Mutating a minibinder against a LytR/AlgR family response regulator

The target, a transcription factor from Jiulongibacter sediminis or possibly one domain of it: MKPSEINNPEEIVFLKGVVNYTELYLDNGTVEVSCTTLKRYEEKLSGFLRVSKSHLVNPKKIVNVATLAGQRYVELRSGNRVPVSRRKKAIIKTALGI

The starting 86-residue minibinder: QKLKENFLAFLQRMAANSGGKIGIKARETADGSLKLMIYDKKKDKVTYIAELEGDEITIQKDKGEPKRYEVEYDPENDVLIFRLIQ

Here is the predicted structure of the unmutated complex.
Amino acid sequence: MKPSEINNPEEIVFLKGVVNYTELYLDNGTVEVSCTTLKRYEEKLSGFLRVSKSHLVNPKKIVNVATLAGQRYVELRSGNRVPVSRRKKAIIKTALGI
Amino acid sequence: QKLKENFLAFLQRMAANSGGKIGIKARETADGSLKLMIYDKKKDKVTYIAELEGDEITIQKDKGEPKRYEVEYDPENDVLIFRLIQ
């Protein structure tokens, strides 16, 4: 699914940018790989949280925020853990009201 | 088969457009399956090991457990779609 074609953002759990392409992880276990940058998805997915240079997360899919071995993580409804960069810590705290 | 060709072409385009950061090694087996290694050329580190047979792919990321997916290529959107097989 291209950024311009996203009609149901609630199906997306998180996105991972890898160099020049993006992996979209959906609720049903489907993974889509697109030759589109994470930045372009971020521009279209208002309300999603850029938690690092490589991860964009649907805040409605977050079940917990935890620290493990000094590294902050966002835990997702899918069971995935996504690292939060130090630069994004304040933004995530504000967005989640914590 | 056509999916195998489209899949490899997709990966080759991804690697070609990566500015030299993504490497792909591919080998077709005698059975017609496609064995793949995708690696980070900057770190010289393998990121994925995969085998595509028919429309099913097994992918191992790093040292993780291999996962099986049904693969589809969407030519209209130039997207690979991986549906997890439980």
């Amino acid at each position: 699914m291209k950024p311009s074609e996203i009609n149901n953002p609630e199906e997306i759990v998180f996105l991972k940018g890898v160099v020049n392409y993006t992996e979209l992880y959906l609720d049903n276990g489907t993974v889509e790989v697109s030759c589109t940058t994470l930045k372009r998805y971020e521009e279209k997915l208002s309300g999603f949280l850029r938690v690092s240079k490589s991860h964009l997360v649907n805040p409605k899919k977050i079940v917990n925020v935890a620290t493990l071995a000094g590294q902050r993580y966002v835990e997702l409804r899918s069971g995935n853990r996504v690292p939060v960069s130090r630069r994004k810590k304040a933004i995530i705290k504000t967005a989640l009201g914590i | 088969q056509k999916l195998k060709e489209n899949f490899l072409a997709f990966l080759q385009r991804m690697a070609a457009n990566s500015g030299g950061k993504i490497g792909i090694k591919a080998r077709e087996t005698a059975d017609g399956s496609l064995k793949l290694m995708i690696y980070d050329k900057k770190k010289d580190k393998v990121t994925y090991i995969a085998e595509l047979e028919g429309d099913e792919i097994t992918i191992q990321k790093d040292k993780g457990e291999p996962k099986r997916y049904e693969v589809e290529y969407d030519p209209e959107n130039d997207v690979l779609i991986f549906r997890l097989i439980q």

The site centred on a target strand running from G29 to C35. Binder strand 6 paired with it through backbone hydrogen bonds, from L80 to target V33 and from F82 to target V31. Binder helix 1 and the residues just after it covered target V19, N20, Y21, V33 and C35, while a binder loop reached the target's N-terminus.

All structures and mutational effects here came from computer prediction, with nothing measured. Each variant was built on the incumbent, the best design so far, and compared with it. Mutations always refer to the binder.

1. S18F+L80M changed a helix 1 serine that grazed target V19 and N20, and the leucine paired with target V33. Predicted affinity fell sharply. F18 packed against V19 and M80 kept the backbone bond, but the pose shifted, and binder I22 and F82 lost packing on target V19 and V31, respectively. The bulky ring may have displaced the binder, though methionine could have contributed.

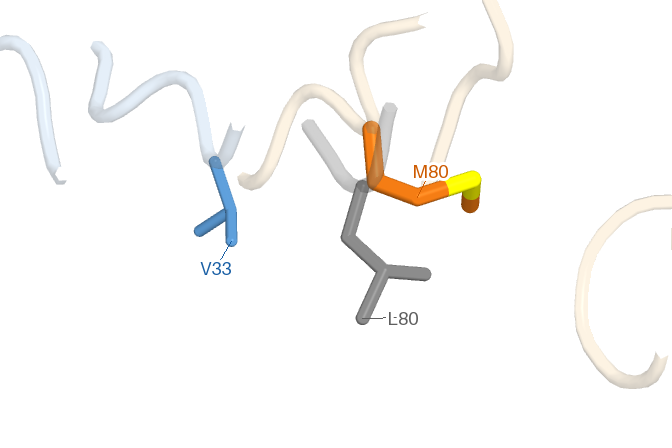
L80M beside target V33, with the old side chain in gray, the new one in orange and target residues in blue. Only one of the repeated predictions is pictured each time, with dashes for its possible hydrogen bonds; the discussion ignores those that don't recur across predictions.

2. In I22T+E76L+R83M, the strand 1 isoleucine had rested on target V19 and Y21, while E76 and R83 had only brushed target K2 and T30. The variant was predicted to bind much worse. M83 packed on T30, but T22 and L76 made no lasting contact, and binder F82 lost its packing on target V31. Threonine, being smaller and more polar, plausibly covered the hydrophobic patch less well.

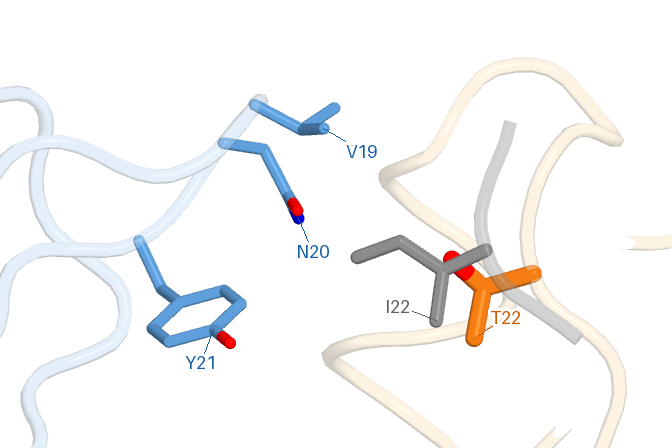
I22T with target V19, N20 and Y21.

3. I22E+E76D+N77L altered the same isoleucine and two loop residues near target K2, against which N77 packed. Predicted affinity dropped steeply, and the binder could no longer be placed reliably. A charge against V19 and Y21 would be costly, but the loop mutations could share the blame.

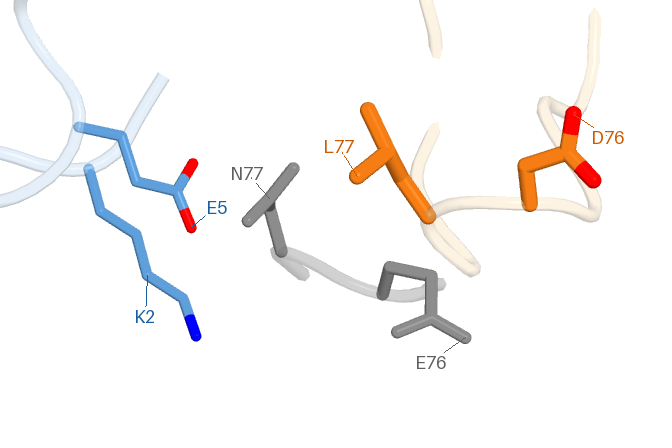
N77L and E76D near target K2 and E5, laid onto the earlier design's pose.

4. L80E+F82L replaced both residues that hydrogen-bonded to the target strand, with F82 also packing on target V31 and V33. Binding was predicted to be far weaker, with no dependable docking. Backbone bonds need a well-formed strand, which glutamate may have destabilized, and leucine offers the valines less surface than phenylalanine.

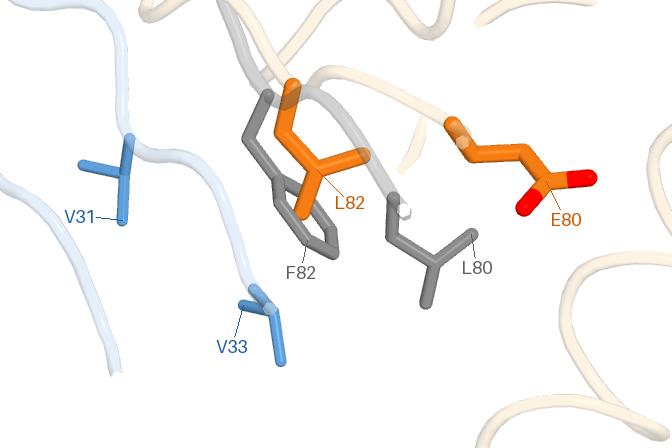
F82L and L80E with target V31 and V33, superimposed on the earlier design's pose.

5. F10Y+Y48Q changed a helix 1 ring lying on target V33 and C35, and a strand 3 tyrosine hydrogen-bonded to target E23. A large decrease in predicted affinity followed, and the binding mode became uncertain. The added hydroxyl may have suited the nonpolar patch poorly, or losing the ring at 48 may have disturbed the binder.

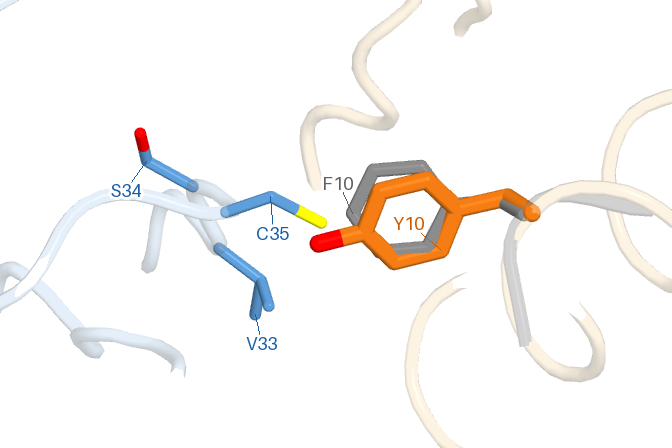
F10Y with target V33, S34 and C35, shown on the earlier design's pose.

6. R83K+L84P came at the end of strand 6, where R83 skimmed target T30 and L84 packed on target G29. Predicted affinity increased, and this variant became the incumbent. The contacts were essentially unchanged and did not explain the gain. Proline may have stiffened the strand's end, but its effect was not separated from lysine's.

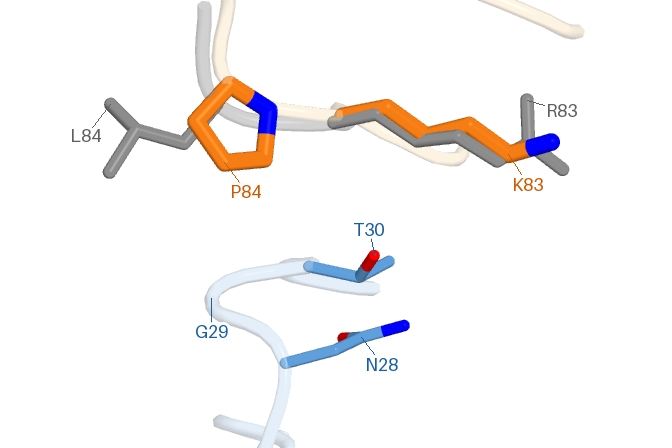
L84P and R83K alongside target N28, G29 and T30.

7. I22L+P84R exchanged the isoleucine on target V19 and Y21 and the proline on target G29. This variant was predicted to bind worse. L22 had no stable contact, and R84 only grazed G29. A long, charged side chain may fit against glycine less well than a compact ring, although packing was lost at both positions.

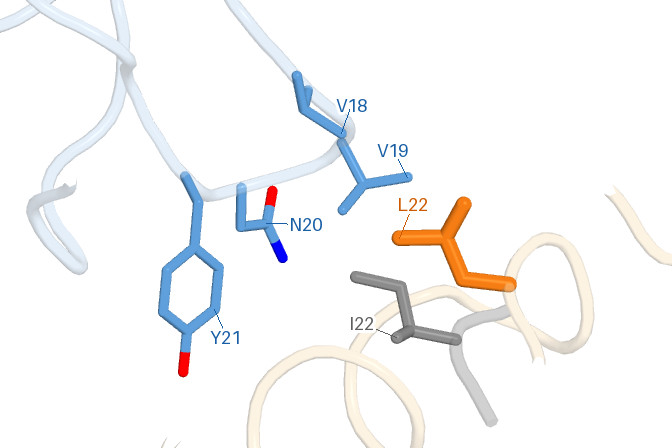
I22L with target V18, V19, N20 and Y21.

8. K21F+K61M removed two binder lysines, one in a loop lying on target V19, the other in strand 4 near the like charge of target K16. Predicted affinity held about level, and the incumbent stayed. F21 still packed on V19, while M61 made no regular contact. Lysine's aliphatic stem apparently served about as well as a ring, and removing the possible repulsion brought no evident benefit.

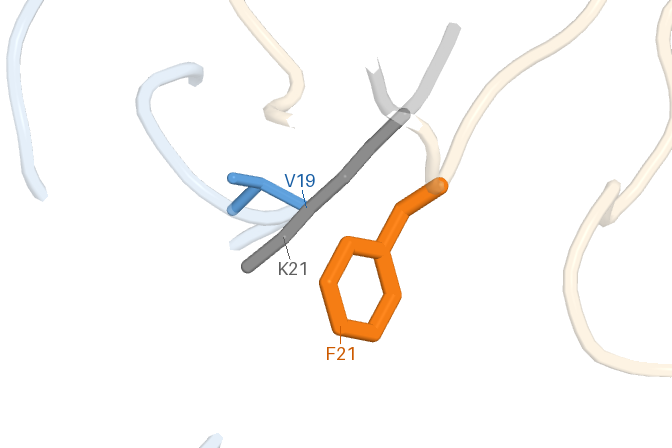
K21F next to target V19.

9. Y48F+N77P+P84N involved two light contacts, Y48 with target E23 and N77 with target K2 and E5, plus the proline on target G29. Modelled binding weakened greatly. P77 packed on target S4 and E5, but F48 and N84 had no consistent partners, and binder V79 lost its packing on target E32. Proline may have reshaped the loop leading into strand 6 while the strand's other end lost its hold.

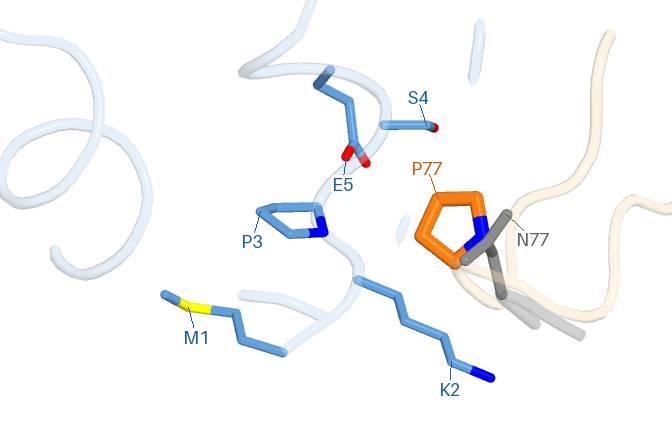
N77P with target M1, K2, P3, S4 and E5.

10. I22L+V79L made two conservative swaps, at the isoleucine on target V19 and Y21 and the strand 6 valine on target E32 and S34. Predicted affinity was essentially unchanged, so neither was kept. L22 retained both contacts this time, and L79 packed on S34 but not E32. Leucine thus seemed acceptable at 22, pointing to P84R as the likelier problem in variant 7.

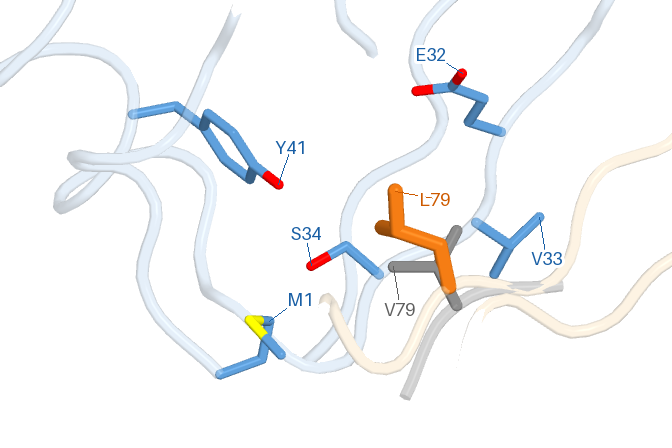
V79L among target M1, E32, V33, S34 and Y41.

11. F10L+V79P+F82Y changed both phenylalanines on target V33 and the valine on target E32 and S34. The variant was predicted to bind far worse, and no convincing complex emerged. Proline lacks a backbone NH and could have distorted the strand just before the pairing, though either ring substitution might also have hurt.

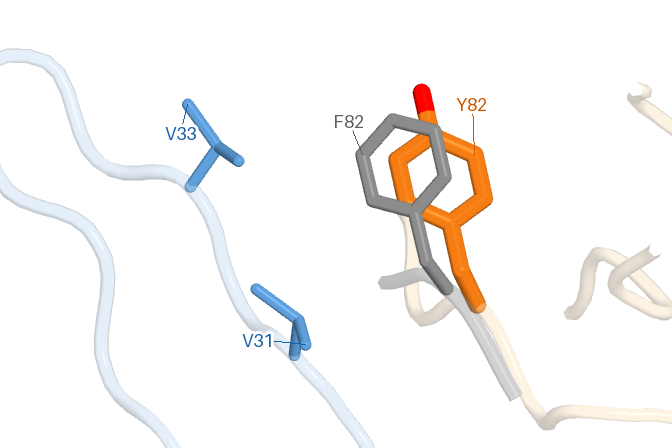
F82Y with target V31 and V33, placed on the earlier design's pose.

12. K2T+K61E+E76K altered charges at the periphery. Binder K2 had no regular target contact, K61 lay near target K16, and E76 brushed the target's own K2. The variant was predicted to bind better and took over as incumbent. T2 and E61 made no lasting contacts, while K76 lightly touched target K2 and E5. Better charge matching with K16 and E5 was plausible, but no salt bridge appeared and no single mutation could be credited.

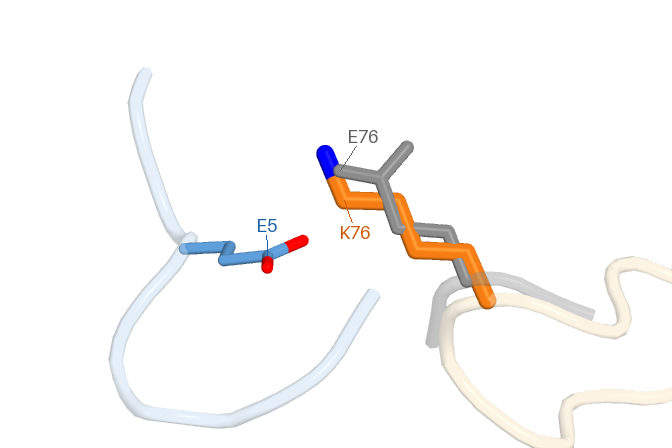
E76K near target E5.

13. F10M+N17G replaced two helix 1 residues, the ring on target V33 and an asparagine with a backbone hydrogen bond to target N20. Predicted affinity decreased. G17 kept that bond, but M10 packed on target C35 instead of V33, and binder N77 lost its packing on target K2. Methionine may have been a poor substitute for the ring, and glycine tends to loosen helices.

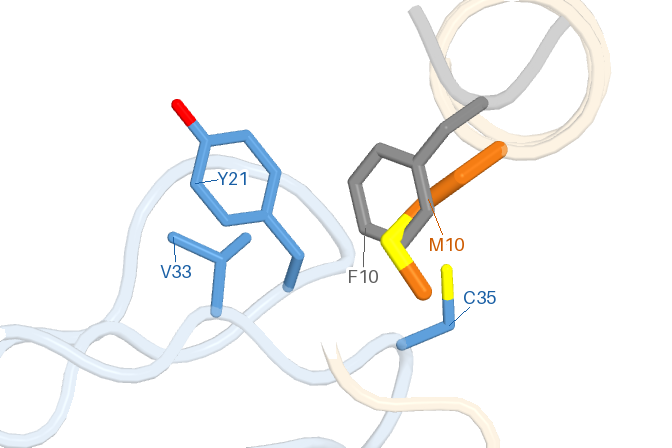
F10M with target Y21, V33 and C35.

14. D78N+P84L neutralized a strand 6 aspartate that skirted target V33, S34 and C35, and restored the original leucine on target G29. The result was lower predicted affinity. Both positions kept their contacts, although binder N17 lost its bond to target N20. The decline fitted a preference for proline at 84, without ruling out a role for the aspartate.

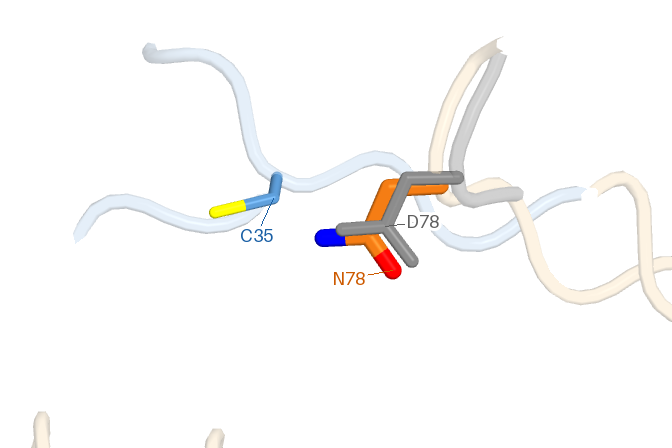
D78N beside target C35.

15. Y48F+N77D changed the tyrosine just reaching target E23 and the asparagine that now packed on target K2 and hydrogen-bonded to target E5. The variant was predicted to bind about as well and was not adopted. F48 lost touch with E23, suggesting that the hydroxyl mattered little. D77 kept its packing on K2 and gained a backbone bond to it, but put a negative charge near E5, effects that may have cancelled.

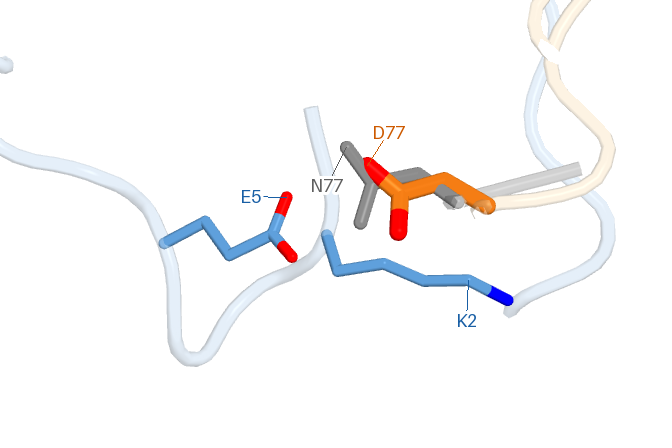
N77D with target K2 and E5.

16. L80Y+I81M+F82V rewrote the middle of strand 6, which paired with target V31 and V33 and packed I81 on target E32. Predicted affinity decreased drastically, leaving no trustworthy pose. As in variants 4 and 11, F82 had been replaced, and valine probably could not cover the same surface, but other mutations accompanied it every time.

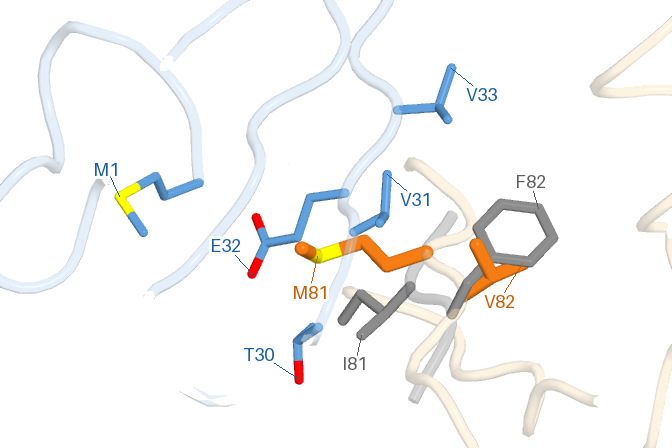
F82V and I81M with target M1, T30, V31, E32 and V33, overlaid on the earlier design's pose.

17. F10L+R13W+D78E changed the ring on target V33, a helix 1 arginine with no fixed partner, and the aspartate skirting target V33 to C35. Much weaker binding was predicted. L10 and W13 both packed on C35, binder M14 gained V33 and C35, and E78 remained marginal. These extra contacts apparently did not make up for losing phenylalanine on V33.

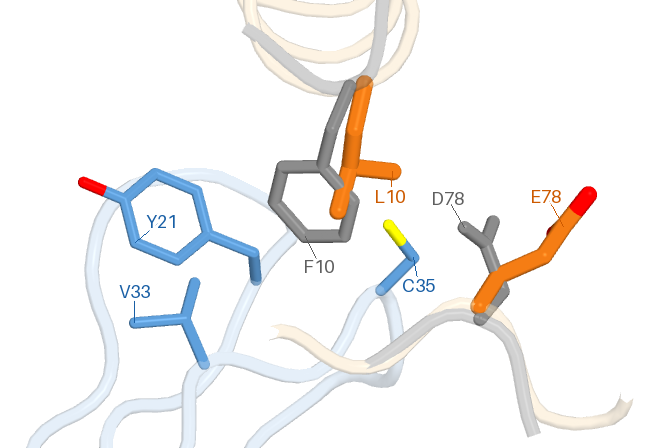
D78E and F10L with target Y21, V33 and C35.

18. L80Y+I81T changed the leucine paired with target V33 and the isoleucine on target E32. The variant was predicted to bind worse. Both contacts survived, but the hydrogen bonds from binder N17 to target N20 and binder N77 to target E5 disappeared, perhaps through a subtle repositioning. Y80 was therefore compatible with strand pairing, implicating I81M or F82V in the heavier loss of variant 16.

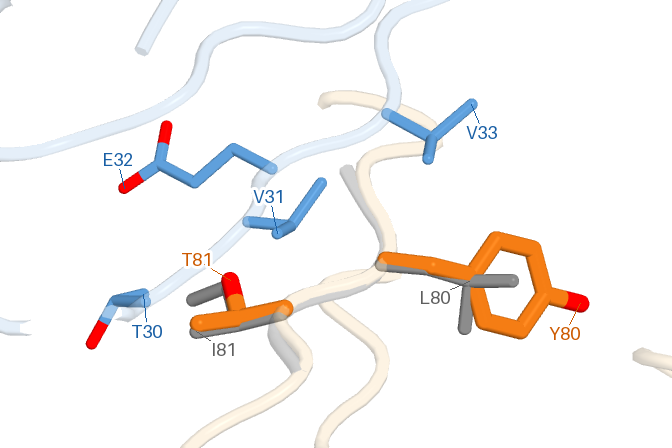
L80Y and I81T along target T30, V31, E32 and V33.

The best design overall was variant 12, carrying K2T+K61E+E76K+R83K+L84P: QTLKENFLAFLQRMAANSGGKIGIKARETADGSLKLMIYDKKKDKVTYIAELEGDEITIQEDKGEPKRYEVEYDPKNDVLIFKPIQ

It was predicted to bind far better than the starting design, and its interface was modelled with confidence.

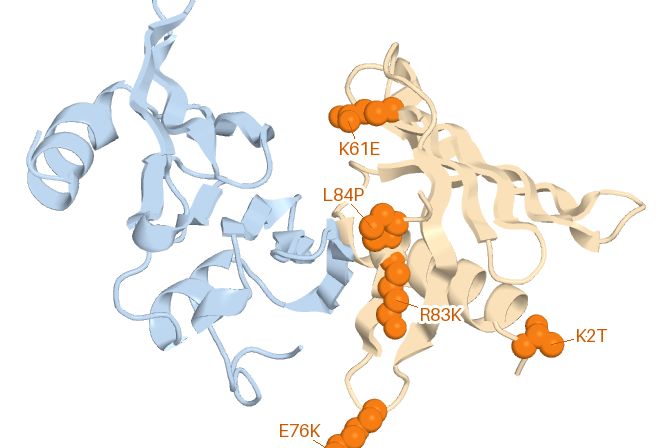
The final complex, with the target in pale blue, the binder in pale orange and side chains that differ from the start as orange spheres.

For this target, the predictions favor a binder strand paired with target V31 and V33 through positions 82 and 80, with aliphatic side chains at 79 and 81 against target S34 and E32. They favor phenylalanine at 10 and 82 over target V33, since every variant replacing either lost predicted affinity, albeit always alongside other mutations. Around target V19, N20 and Y21, the preferred design kept M14, N17, K21 and I22, with phenylalanine tolerated at 21 and leucine at 22.

At the edges, the predictions favor proline at 84 against target G29, accompanied by K83, asparagine or aspartate at 77, and the combination of T2, E61 and K76. They argue against polar residues at 22, proline at 77 or 79, and disturbing the middle of the paired strand or adding bulky rings to helix 1 for the sake of extra contacts.